Our target was a DUF2849 domain-containing protein from Saccharibacter, or possibly one domain of it. Its binding site combined loops with neighbouring strands and helices, offering both nonpolar side chains and exposed backbone.

The target sequence was: MKRLSHLSPDECVLLTAARLLDGRIVWRGQDGRWFDRVAQATCLTAEESAAALEEATAQAARQGVMGVYPVVARKGAPPQPVSMKEHIRAFGPTVHPEFSYAPQPEASS

We began with this 94-residue helical minibinder: MSREEQIEKLANAIYRNISSIKPPKKEDVIYVLVNNMPLNYAKEILRKLFEKIKKKRKGLFELIKKWLKEEAKKGDYYSEDAKEALKVLEEVEQ

In silico complex, binder last:
């Protein structure tokens, strides 16, 4: 069953991708920008998600991301991906910088 | 940019991230590898990544092979993704 067509009232759709520059998992948010934190993701209705996915996919190369796909989440601050795999992808097993695969800011984080 | 160029760029970025972890730690490296399995092009990205690791850091390639085998046996959340990543690694090895 495709969950995107059968969302509960407390569910929404997030768009996620990988950033080419640093390989980080990113989330599409305000003004069609890509953010490192799932908390910044736009929660889309099922009706909104098809057009948003199409737009994000068309813009992906110009925005330096690839592999855009939709994720079902429970609404919240931050939204909570409903599948365990995507939940771990959004929040990771650790927050320590030495365990991150993303490039560190100039302040060593 | 072509699809092939995008795959190469992402594989290079992931390689740089893994290479910046010193010393390499199983938990961090496995996390990076299995979290790329949800992407539409995950296998192609992993193949390019493993080719680069094999060429530039053979010791790390053997270590990752060992770690993927261990993870695939656990029967936990990562096990199916680790099995798929291991298949790709073994294709590159041949």

Every structure and binding outcome here was computed, and none came from measurement. At the start, binder helix 1 lay along target L20, L21 and D22, while helix 2 faced target I88, R89, G92 and P93. Each design was built on and compared with the best so far, which I will call the reference.

The first design combined A13L and N17L in helix 1. Binder A13 had rested against target D22, while N17 hydrogen-bonded to that residue's backbone and touched target Y101. With these edits, the predicted complex was far weaker. No reliable pose emerged. Leucine cannot supply asparagine's side-chain hydrogen bond, and it needs more room than alanine, so either edit could have hurt.

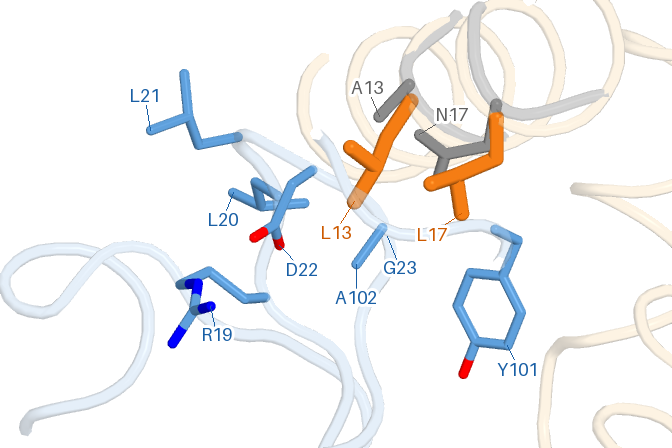
N17L and A13L, overlaid on the earlier pose near target L21, D22 and Y101, with old side chains gray, new ones orange and target residues blue. Only one of the repeated predictions is pictured each time, with dashes for its possible hydrogen bonds; the text follows the consensus of the predictions, so the two can differ.

Next came M1Y and N35Y. Binder M1 had only grazed target L20, but N35 lay against target R89 and shared a backbone hydrogen bond with it. Should both edits be made, the prediction ran, recognition would deteriorate sharply. The binder could not be placed with confidence. A ring at 35 may have crowded R89, though the edits were not separated.

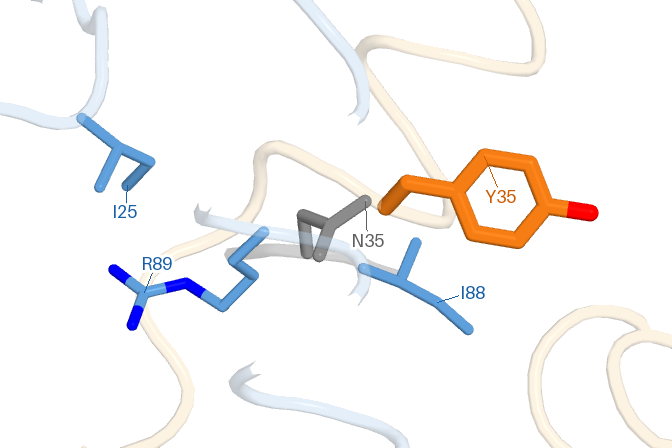
N35Y beside target I25, I88 and R89.

The third design paired K9F with D28E, where the binder's lysine had touched target L20 and its aspartate target F99. The pair was likely a major setback for binding. Its pose was too uncertain to interpret, leaving open whether the rigid ring or the longer acid was responsible.

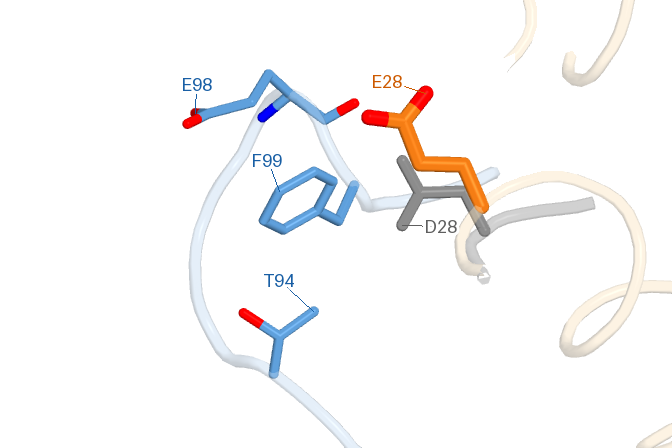
D28E, overlaid on the earlier pose near target T94, E98 and F99.

The fourth carried K9M and Y31F. Binder K9 had leaned on target L20, and Y31 sat among target I88, G92, P93 and Y101. These edits were expected to improve binding, and both were carried into a new reference. M9 reached target L21 as well as L20, while F31 kept the tyrosine's partners. Shedding a charge and a hydroxyl plausibly suited these nonpolar surfaces, although neither edit could claim the credit alone.

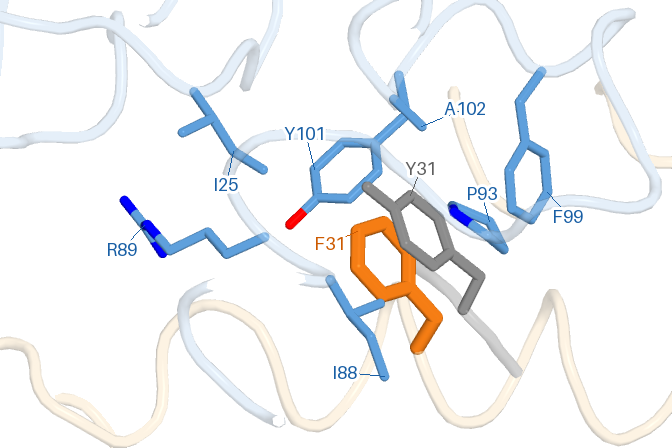
Y31F among target I88, P93 and Y101.

Then came D28E with I45K. In this reference, binder D28 hydrogen-bonded to target H96 and touched F99, while I45 brushed target M66. Once the edits were introduced, the modelled complex was much weaker. There was no trustworthy pose. The longer acid may have spoiled the hydrogen bond, or the lysine may have disturbed the packing of binder helix 3.

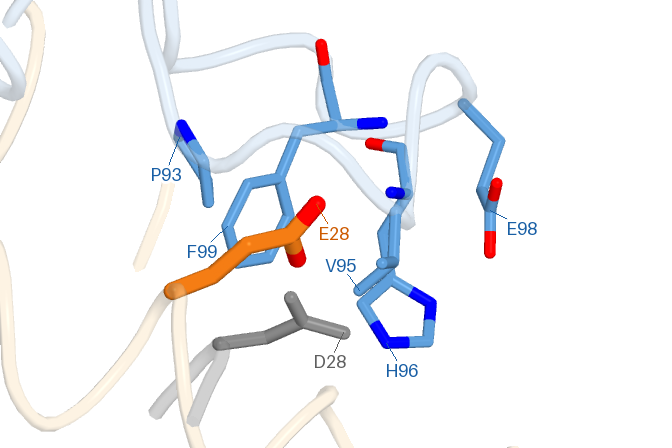
D28E, overlaid on the earlier pose near target H96 and F99.

The sixth design brought F31M and P38R. Binder F31 had occupied the patch around target I88 and P93, and P38 had touched target Y69. Recognition was predicted to deteriorate severely. Again, no convincing arrangement appeared. Both edits traded a ring for a flexible chain, perhaps costing the binder its shape match.

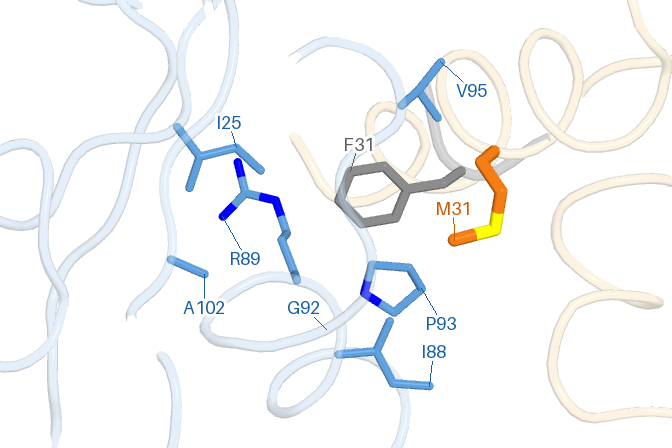
F31M near target I88, G92 and P93.

L10Y was tried alone, at a binder leucine nestled against target A18 and L20. It was likely a large setback for affinity. Yet the tyrosine added contacts with target R19, G23 and M66, including a hydrogen bond to the G23 backbone. Elsewhere, binder D28 lost its hold on target H96. Accommodating the tyrosine may have shifted the binder, so extra local contacts did not mean a better complex.

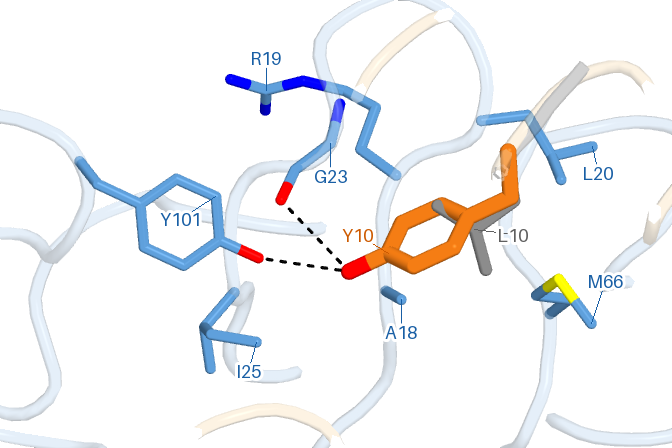
L10Y among target A18, L20, G23 and M66.

The eighth design joined F31Y to L46A. Binder F31 had contacted target I88, G92, P93 and Y101, whereas L46 had no consistent target partner. The pair was expected to weaken binding. The restored tyrosine retained only P93, and A46 stayed clear of the target. The hydroxyl may have been unwelcome, but shrinking L46 could also have loosened the binder's own core.

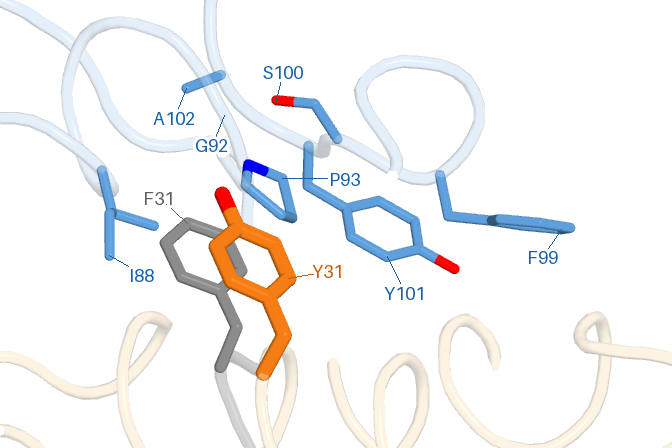
F31Y near target I88, P93 and Y101.

L39P changed a binder loop residue that had rested on target G67 and Y69. With proline there, the predicted complex was tighter, and this became the reference. P39 kept only Y69, and binder D28 lost some contact with target H96. However, binder N36 now hydrogen-bonded to the target's G23 backbone and lay against I25, while binder D81 settled against target K85. Proline restricts the backbone, and probably held the loop in a shape that helped its neighbours.

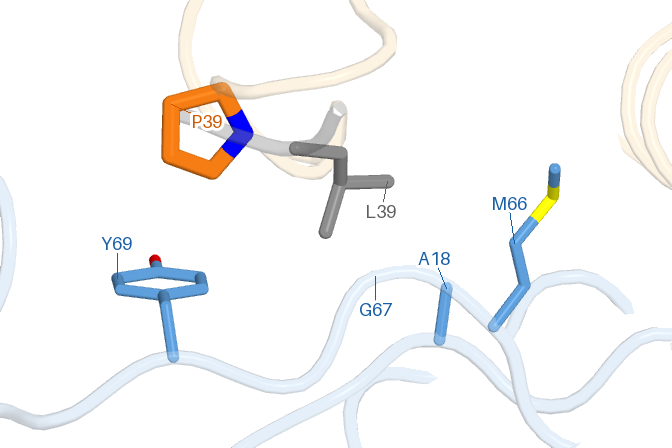
L39P beside target G67 and Y69.

The tenth design made M37P and N40Q in the same loop. Binder M37 had no lasting target contact, and N40 only skimmed target V68. Recognition was predicted to improve, so both edits entered the reference. Q40 lay against target G67 and hydrogen-bonded to the V68 backbone, while P37 made no steady contact. Glutamine's extra reach and a stiffer loop could each have contributed.

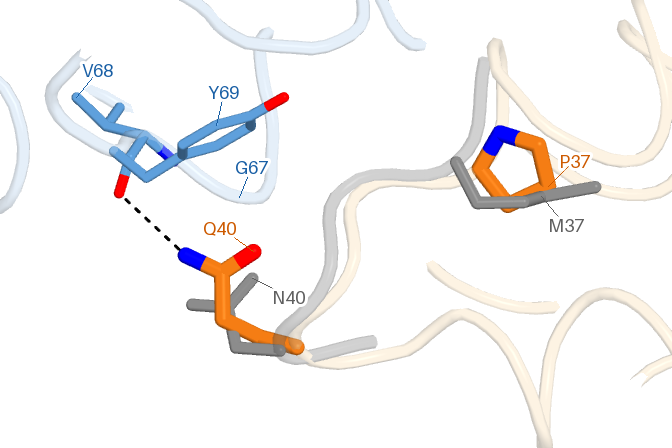
N40Q and M37P near target G67, V68 and Y69.

A13L then returned by itself, replacing the binder alanine against target D22. It was likely a severe setback for binding. The leucine touched target L20 through G23, but binder L10 lost target L20, and binder R16 lost its hydrogen bond to the target's L21 backbone. The added bulk seemed to wedge helix 1 away from its usual seat.

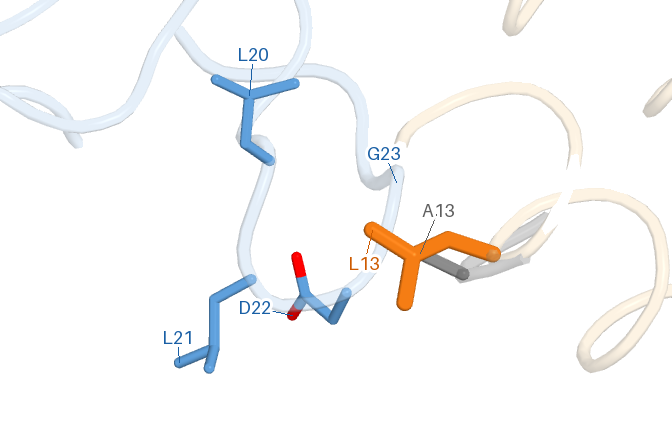
A13L against target L20, L21, D22 and G23.

The twelfth design combined F31W with P39L. Binder F31 by now touched target I25, I88, R89, G92 and P93, and P39 touched target Y69. These edits were expected to weaken binding. Tryptophan extended to target Y101 and P103, and leucine kept Y69, but binder N36 slipped off target I25. Undoing the helpful proline might have been enough to explain this, so tryptophan's own effect remained unclear.

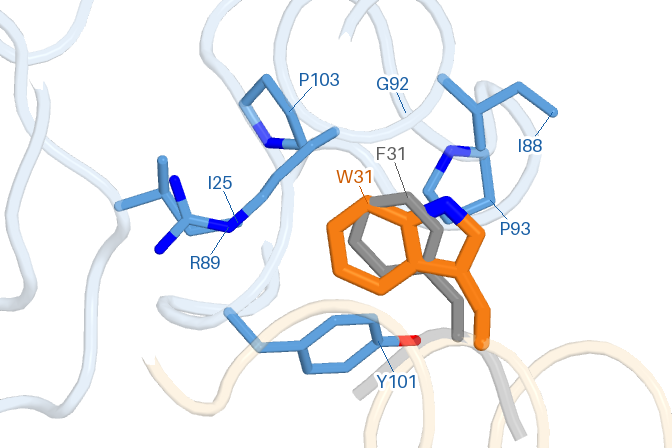
F31W among target I25, I88, P93, Y101 and P103.

R16Q replaced the binder arginine that hydrogen-bonded to the target's L21 backbone. When it was introduced, the computed complex was about as tight as before, and the reference stayed. Glutamine found no regular partner, suggesting that the arginine's bond contributed little by itself.

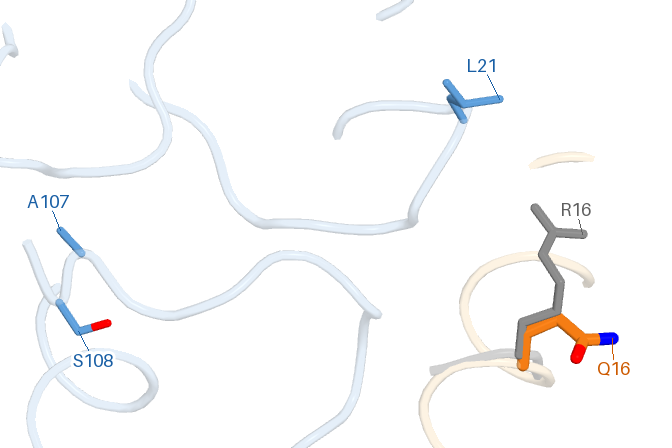
R16Q near target L21, A107 and S108.

N36I came with Q40N. Binder N36 had bonded to the target's G23 backbone and touched I25, while Q40 had bonded to the V68 backbone and touched G67. Predicted recognition deteriorated greatly. I36 merely brushed target R89, and N40 had no stable contact, although binder P37 gained target A18 and I25. Isoleucine lacks an amide and asparagine is shorter than glutamine, so the likely cost was losing both backbone anchors.

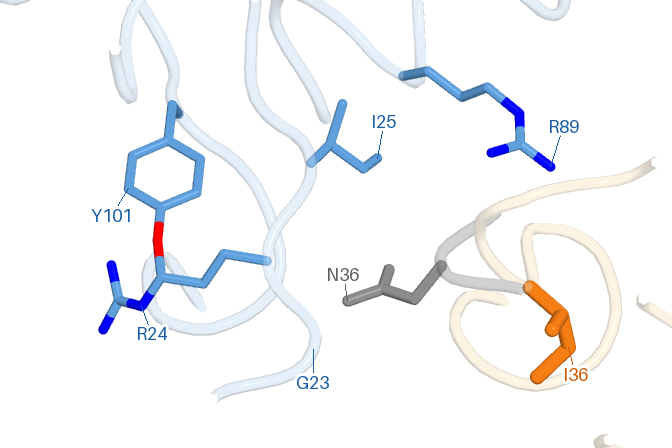
N36I near target G23, I25 and R89.

L10F replaced the binder leucine lying against target A18, L20 and G23. For binding it was likely a wash, and it was not kept. Phenylalanine added target R19 and M66, and binder I14 reached target G23. A ring evidently could fit here, which pointed to the hydroxyl as tyrosine's problem, though that edit had been made on an earlier reference.

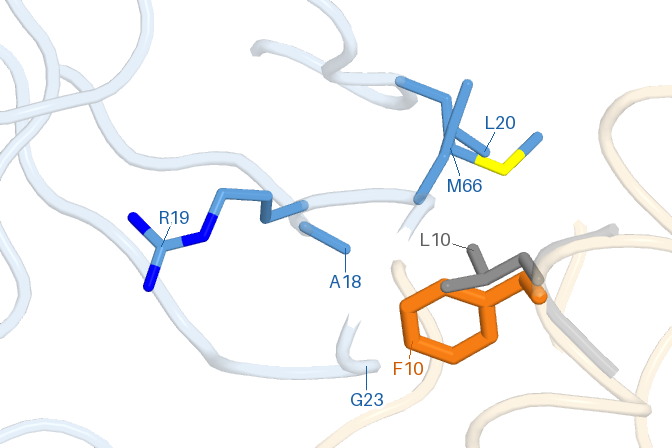
L10F among target A18, R19, L20, G23 and M66.

The sixteenth design paired A13Y with D28V. Binder A13 had sat against target D22, and D28 by then scarcely met target H96. The pair was expected to weaken binding greatly. Y13 touched target L21 and D22, while V28 had no steady partner. Binder R16, N17 and N36 all lost their hydrogen bonds to the target's backbone. This resembled the crowding inferred for A13L, though D28V may have contributed.

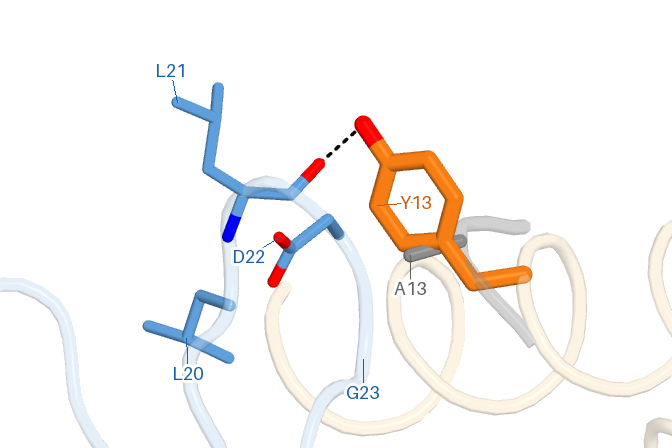
A13Y against target L20, L21, D22 and G23.

The best overall was therefore the tenth design, carrying K9M, Y31F, M37P, L39P and N40Q. It had a confidently modelled interface and was predicted to bind far better than the start.

Its sequence was: MSREEQIEMLANAIYRNISSIKPPKKEDVIFVLVNNPPPQYAKEILRKLFEKIKKKRKGLFELIKKWLKEEAKKGDYYSEDAKEALKVLEEVEQ

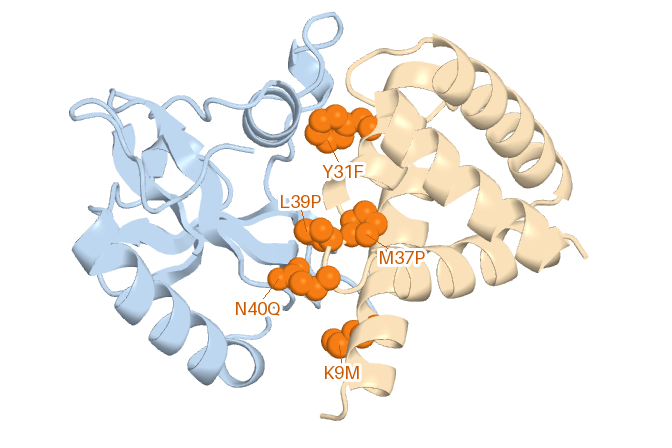
The final complex, with the target pale blue, the binder pale orange and side chains differing from the start as orange spheres.

So what did this target want? Along target A18 to G23, the predictions favored a close-lying helix with a small alanine at binder 13, leucine or phenylalanine at 10 and, less certainly, methionine at 9. Against target I88 to P93, they favored phenylalanine at binder 31, though it was never varied alone. Beside target G67 to Y69, they favored proline at binder 39, with another at 37 possibly helping.

The favored design also used amide side chains, with binder N17, N36 and Q40 bonding to the target's backbone at D22, G23 and V68, and N35 lying against target R89. It kept a salt bridge from binder D81 to target K85, which no edit tested. The predictions argued against bulk at binder 13, tyrosine at 10 and, on the evidence of paired edits, replacing those amides. Larger side chains often touched more of the target, but the modelled gains came with edits that added little or no bulk.